# Mutating a nanobody against Pcc1

Target, transcription factor Pcc1 from Methanomicrobiales: MSSETSDVHEAVFRFMPDEPRLIYAAVLPELEDIGRSSASLSLDEDGCLTLSITGEDVPALRAALNTYLRLVMIAEEMQEVILP

Starting nanobody (VHH): DVQLVESGGGLVNPGGSLRLSCAASGRTISTNAMGWFRQAPGKEREFVVAITSGGTTYDAVSLEGRFTISRDNAKNTVYLQINSLRPEDTAVYYCASADGDDLVSILFGDDPDYWGQGTLVTVSS

Computed backbone of the complex, before any changes:
Amino acid sequence: MSSETSDVHEAVFRFMPDEPRLIYAAVLPELEDIGRSSASLSLDEDGCLTLSITGEDVPALRAALNTYLRLVMIAEEMQEVILP
Amino acid sequence: DVQLVESGGGLVNPGGSLRLSCAASGRTISTNAMGWFRQAPGKEREFVVAITSGGTTYDAVSLEGRFTISRDNAKNTVYLQINSLRPEDTAVYYCASADGDDLVSILFGDDPDYWGQGTLVTVSS
Repeated sequence: MSSETSDVHEAVFRFMPDEPRLIYAAVLPELEDIGRSSASLSLDEDGCLTLSITGEDVPALRAALNTYLRLVMIAEEMQEVILP
Repeated sequence: DVQLVESGGGLVNPGGSLRLSCAASGRTISTNAMGWFRQAPGKEREFVVAITSGGTTYDAVSLEGRFTISRDNAKNTVYLQINSLRPEDTAVYYCASADGDDLVSILFGDDPDYWGQGTLVTVSS
């Protein structure tokens, strides 16, 4: 199965922000397919977030990473403003 | 003008731990995204971990949380803590810096602005 997708452009990253449930709630509703890419976000019981992104090609993957990483950064900045 | 120098590599036993250092000179790196990469013999260089200027860390899921990046801005240095070492971790480990807060260039592994010379980690079998 995975060998059939030898041209798959995928990025899977794990991260642990200070307030993982807030980041999850803020980012999850904004996830949707963006053109030639797709993304998912999961939160485990240990407070780790996993962001998985696939794209049709490298430019699509890079554009999606820029979009979703900016959403995460914005969510982190907003919680710092709310919770000094 | 940024120079990155890795150190701390060497021969270690399986199951052991090792801490690598990456000292930066020429510019302060406190506002830069930073990352660690590795290249095993005969393989392509791969992403290991990254840290943003804000301190959030990202790691490759396949490495099972065994690799932790940290930053000491006072010393203009980043570190890589490697735990539960395995023979397949044998590689040259590289430190890299983006110009500014460009985490994407770090995560792709082919677009960081600055690279170190690398330090060899050998895990005995």

The target site pairs a strand, Val12 to Phe15, with a helical face running from Arg62 to Glu80. Phe13, Phe15, Leu65 and Leu69 form a hydrophobic patch, bordered by the charges of Arg14, Arg62 and Glu76. The nanobody lays CDR2 and nearby framework along the strand and CDR3 against the helix.

All structures and binding outcomes here are computed, not measured. Numbering is sequential along each chain. Every mutation is in the nanobody, and each trial is compared with the reference, the best design so far.

## 1. p.Asp59Leu/p.Asp110Arg

Predicted affinity falls, and the variant has no reliable pose. In the reference, CDR2 Asp59 makes a salt bridge and a backbone hydrogen bond with target Arg14, while CDR3 Asp110 pairs with target Arg62. Leucine cannot form a salt bridge and arginine would meet a like charge, so either could be responsible.

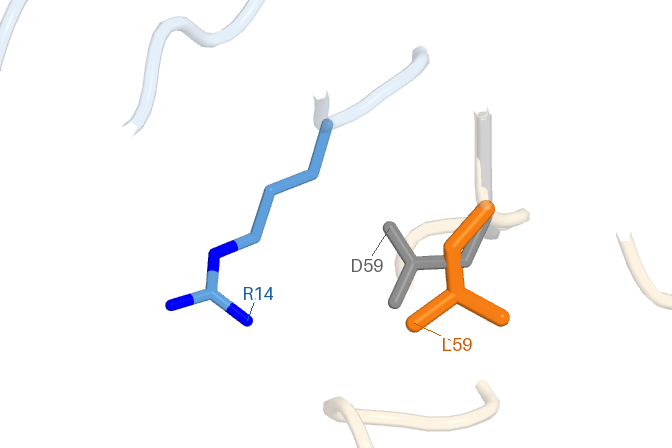
The p.Asp59Leu mutation beside target Arg14, with the old side chain gray, the new one orange and target residues blue. The close-ups each come from a single predicted structure, whose polar contacts are dashed; the text goes by what most predictions agree on, which may be fewer bonds.

## 2. p.Tyr58Arg/p.Asp59Ser

The pair underperforms badly in silico and cannot be docked with confidence. CDR2 Tyr58 normally rests on target Phe15 and Leu69. Arginine probably suits that greasy surface poorly, and serine removes the charge facing target Arg14.

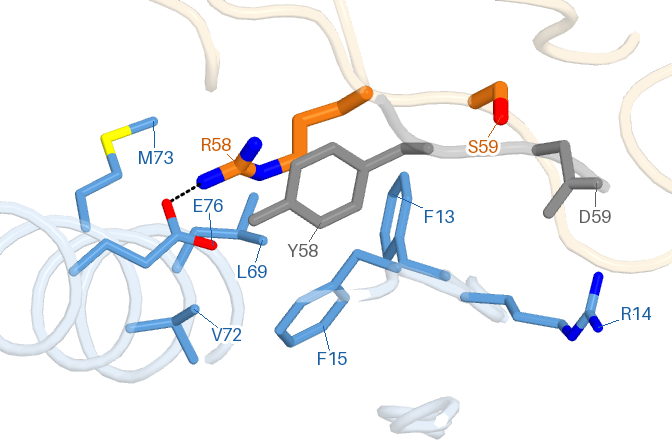
The p.Tyr58Arg/p.Asp59Ser mutations near target Arg14, Phe15 and Leu69.

## 3. p.Asp59Ser/p.Leu107His

The modelled interface deteriorates, again without a dependable pose. Besides losing the Asp59 charge, the variant puts a polar ring where CDR3 Leu107 meets target Phe13 and Leu69. Both changes could plausibly hurt.

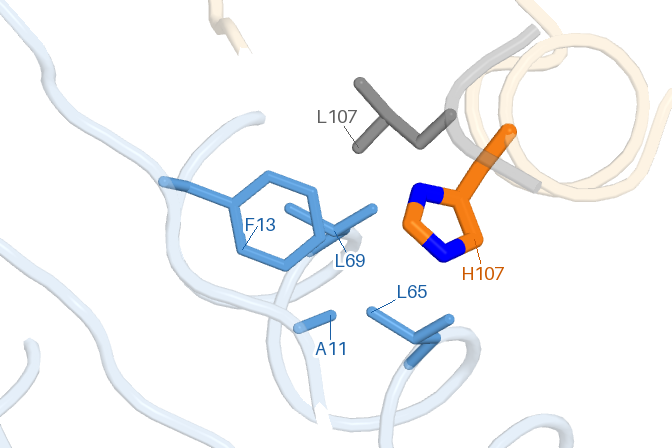
The p.Leu107His mutation near target Phe13, Leu65 and Leu69.

## 4. p.Tyr58Asp

Predicted affinity falls steeply. No convincing pose emerges, but this single mutation does isolate position 58. The likely cost is losing the ring against target Phe15 and Leu69 while forcing a carboxylate out of water.

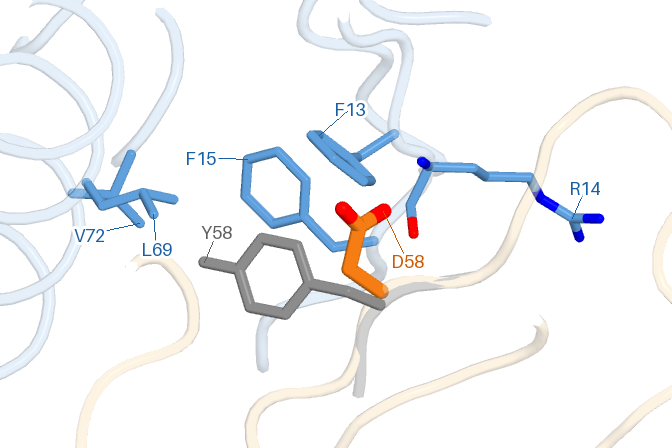
The p.Tyr58Asp variant laid onto the earlier design's pose, near target Phe15 and Leu69.

## 5. p.Gly54Arg/p.Tyr58Trp

This CDR2 pair outperforms the starting design in silico and becomes the reference. Trp58 keeps the tyrosine's contacts and extends to target Phe13 and Leu51. Arg54 reaches target Glu76, where glycine made no lasting contact, and nanobody Thr57 gains a backbone hydrogen bond with target Met16. Broader hydrophobic coverage is an attractive explanation, though the arginine may contribute.

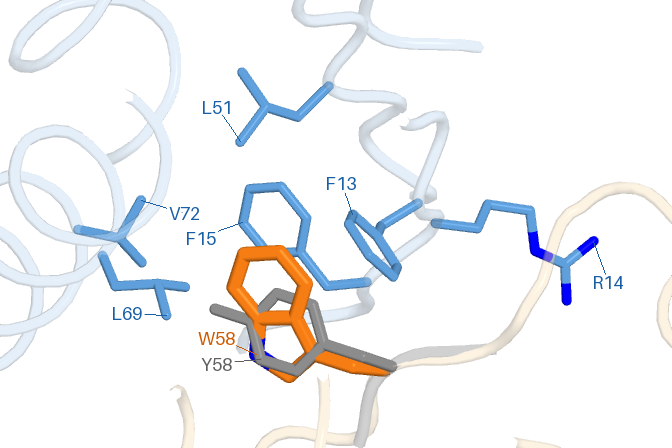
The p.Tyr58Trp mutation among target Phe13, Phe15, Leu51 and Leu69.

## 6. p.Arg54Ser/p.Trp58Tyr

Predicted affinity falls. Tyr58 covers only target Phe15 and Leu69, Ser54 lets go of target Glu76, and the backbone bond to Met16 disappears. This nearly reverses the previous trial without separating the two positions.

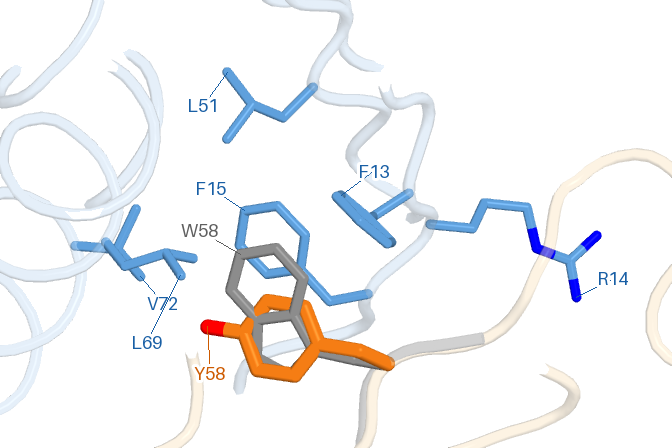
The p.Trp58Tyr mutation among target Phe13, Phe15, Leu51 and Leu69.

## 7. p.Trp58Asp

The modelled interface deteriorates sharply, leaving no trustworthy pose. Even with Arg54 present, a small acid apparently cannot replace an aromatic ring on the target's hydrophobic patch.

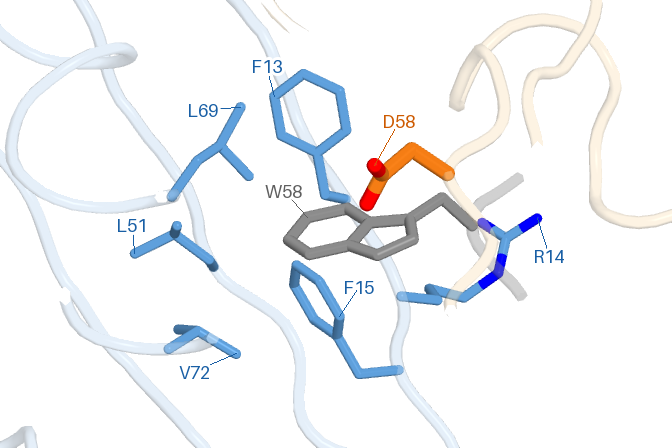
The p.Trp58Asp mutation near target Phe13, Phe15 and Leu69.

## 8. p.Thr57Pro

Predicted affinity rises, and Pro57 is carried forward. This CDR2 position keeps its backbone hydrogen bond with target Met16 and now also packs against that residue. Proline has no amide hydrogen, so its carbonyl must be the acceptor. The ring may also hold the backbone in a suitable shape.

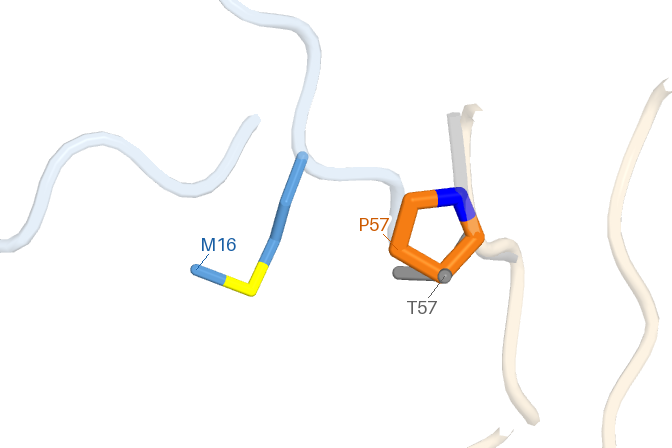
The p.Thr57Pro mutation beside target Met16.

## 9. p.Thr56Ile/p.Val104Ile

The variant underperforms in silico. In CDR2, Ile56 still touches target Phe15, Pro17 and Glu76, but lacks the hydroxyl that bonded to the glutamate. In CDR3, Ile104 retains target Asn66 and Leu69 while losing Arg62 and Leu65. Either the missing bond or the poorer fit could explain the result.

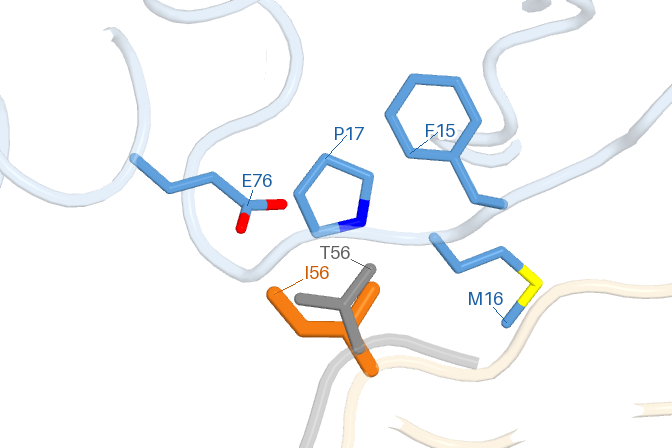
The p.Thr56Ile mutation near target Phe15, Pro17 and Glu76.

## 10. p.Trp58Asp

Predicted affinity again falls heavily, with no credible pose. Adding Pro57 does not rescue this mutation, presumably because nothing replaces the indole against target Phe13, Phe15, Leu51 and Leu69.

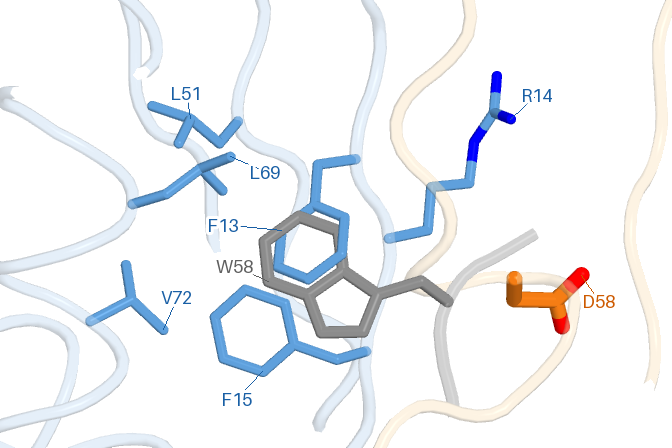
The p.Trp58Asp mutation near target Phe13, Phe15, Leu51 and Leu69.

## 11. p.Pro57Phe/p.Asp101Ile

The modelled interface deteriorates. Phe57 preserves the backbone bond to target Met16 but not the packing. CDR3 Asp101 only grazed target Met73, and isoleucine here reaches Glu77 instead. Other contacts shift both ways, with nanobody Leu103, Leu107 and Phe108 each losing a target leucine, so no single cause stands out.

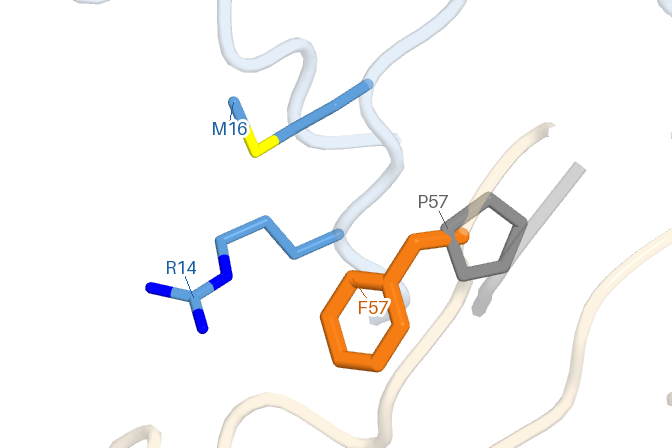
The p.Pro57Phe mutation beside target Arg14 and Met16.

## 12. p.Arg54Leu/p.Thr56Ile

Predicted affinity falls. In the current reference, Arg54 forms a salt bridge with target Glu80, which leucine gives up while still touching Glu77. Ile56 loses the hydrogen bond to target Glu76 and the contact with Phe15. This acidic edge probably prefers polar partners.

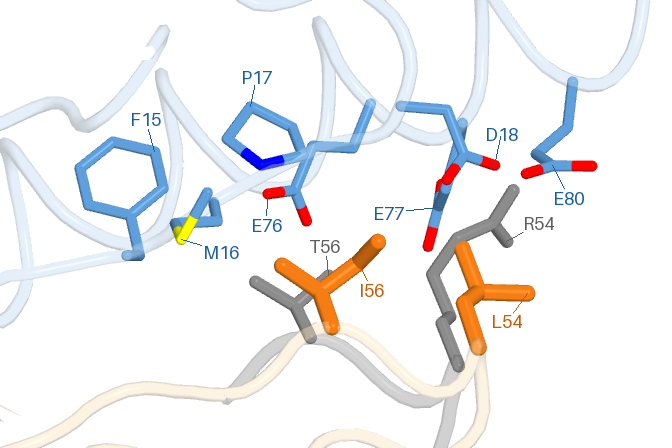
The p.Arg54Leu/p.Thr56Ile mutations near target Phe15, Glu76, Glu77 and Glu80.

## 13. p.Leu103Met/p.Phe108Arg

The modelled interface improves, making this CDR3 pair part of the reference. Position 103 moves from target Leu69 to Met73, and nanobody Trp58 picks up Val72 and Met73. Arg108 keeps the phenylalanine's contact with target Leu65 and adds Asn66, but loses Leu61 and sits near the like charge of Arg62. Some packing is lost elsewhere too, so the contacts do not clearly explain the gain.

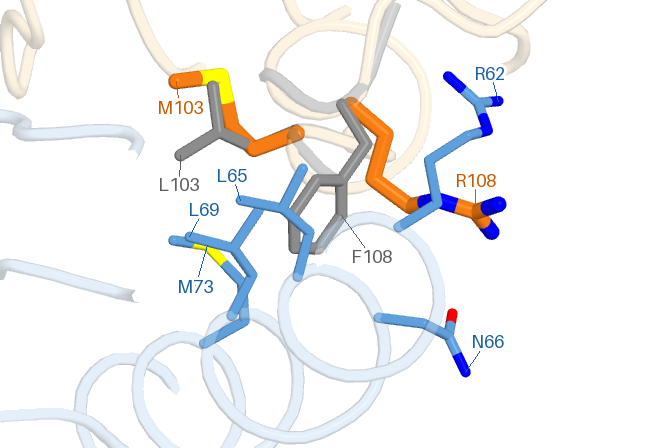
The p.Leu103Met/p.Phe108Arg mutations near target Arg62, Leu65, Leu69 and Met73, with the old binder laid onto the new pose.

## 14. p.Trp58Leu/p.Val104Glu

This variant underperforms by a wide margin in silico. Leu58 holds target Phe13 and Phe15 but no longer reaches Leu51, Leu69, Val72 or Met73. Glu104 stays on target Leu69 and gains a salt bridge with Arg70, while nanobody Arg54 loses its bridge to Glu80. Leucine may be too small to span strand and helix, although the glutamate could share the blame.

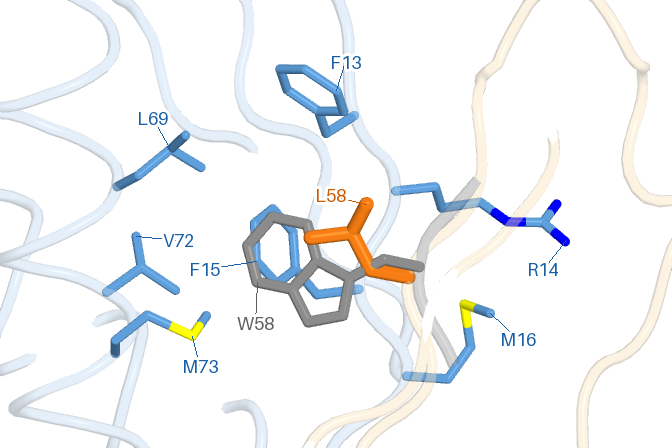
The p.Trp58Leu mutation near target Phe13, Phe15, Leu69, Val72 and Met73.

## 15. p.Met103Trp/p.Arg108Ser

Predicted affinity rises, and both mutations are kept. Trp103 spreads across target Leu69, Val72 and Met73, where methionine touched only Met73. Ser108 keeps target Leu65, gives up Asn66 and removes the positive charge beside Arg62. Nanobody Asp102 also gains a salt bridge with target Arg70. Wider packing and relief of repulsion may both help.

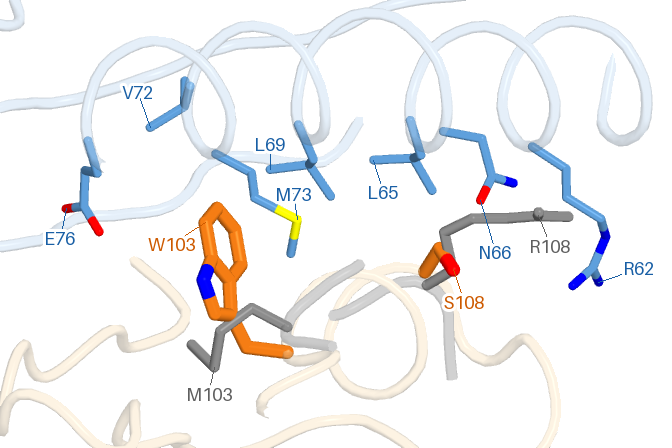
The p.Met103Trp/p.Arg108Ser mutations near target Arg62, Leu65, Leu69, Val72 and Met73.

## 16. p.Pro57Thr/p.Trp103Leu

Restoring these starting residues underperforms in silico. Thr57 keeps only the backbone bond to target Met16, Leu103 merely brushes target Met73, and the bridge from nanobody Asp102 to Arg70 is lost. Since proline outperformed threonine on its own earlier, the drop need not all come from position 103.

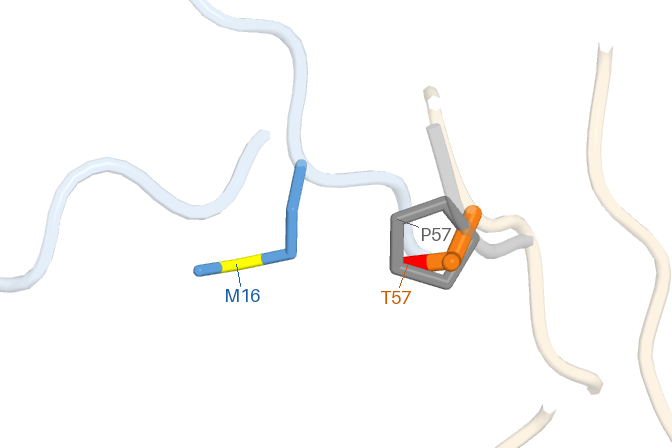
The p.Pro57Thr mutation beside target Met16.

## 17. p.Ser105Gly/p.Ser108His

The modelled interface deteriorates. In CDR3, Gly105 loses the serine's faint contact with target Arg70. His108 keeps target Leu65, adds Arg62 and Asn66, and hydrogen-bonds to the Arg62 backbone. These richer contacts do not account for the decline, though glycine might loosen the loop.

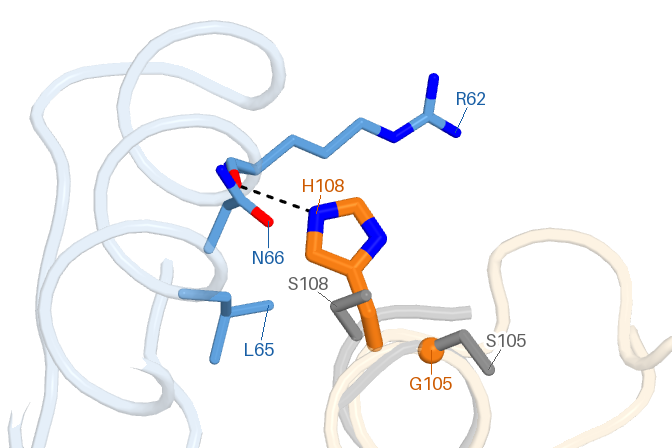
The p.Ser105Gly/p.Ser108His mutations near target Arg62, Leu65 and Asn66.

## What Pcc1 wants from a binder

The best design comes from trial 15 and carries p.Gly54Arg/p.Thr57Pro/p.Tyr58Trp/p.Leu103Trp/p.Phe108Ser. It far outperforms the starting nanobody in silico, and its interface is modelled with confidence.

Final nanobody: DVQLVESGGGLVNPGGSLRLSCAASGRTISTNAMGWFRQAPGKEREFVVAITSRGTPWDAVSLEGRFTISRDNAKNTVYLQINSLRPEDTAVYYCASADGDDWVSILSGDDPDYWGQGTLVTVSS

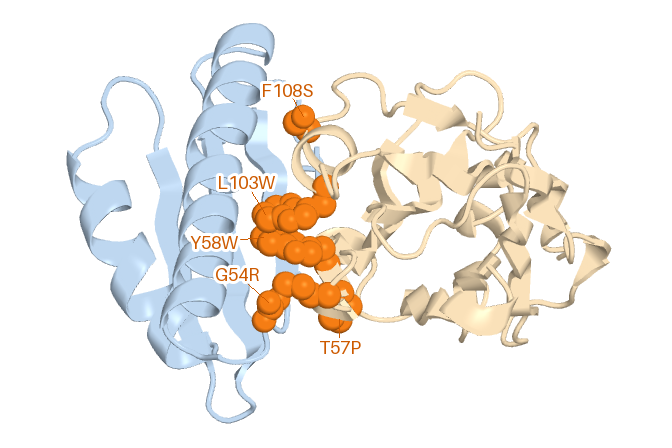
The final complex, with the target pale blue, the nanobody pale orange and the side chains that differ from the start as orange spheres.

The predictions favor large aromatics on the target's hydrophobic patch. Trp58 spans target Phe13, Phe15, Leu69 and Val72, and Trp103 covers Leu69, Val72 and Met73. Nanobody Phe47, Val61, Val104 and Leu107 complete the nonpolar surface.

Along the target strand, they favor backbone pairing, from nanobody Val61 to Val12, Asp59 to Arg14 and Pro57 to Met16. Proline at 57 is the only gain isolated by a single mutation.

At the rim, they favor complementary charge. Nanobody Asp59, Asp102 and Asp110 meet target Arg14, Arg70 and Arg62, while Arg54 meets target Asp18 and Glu80. Small polar residues serve at 56 and 108. These preferences are less certain, because none was tested alone.

The clearest thing to avoid is aspartate at 58, and variants with arginine or leucine there also fare very poorly. The predictions also disfavor, always alongside another mutation, removing Asp59 or placing isoleucine at 56.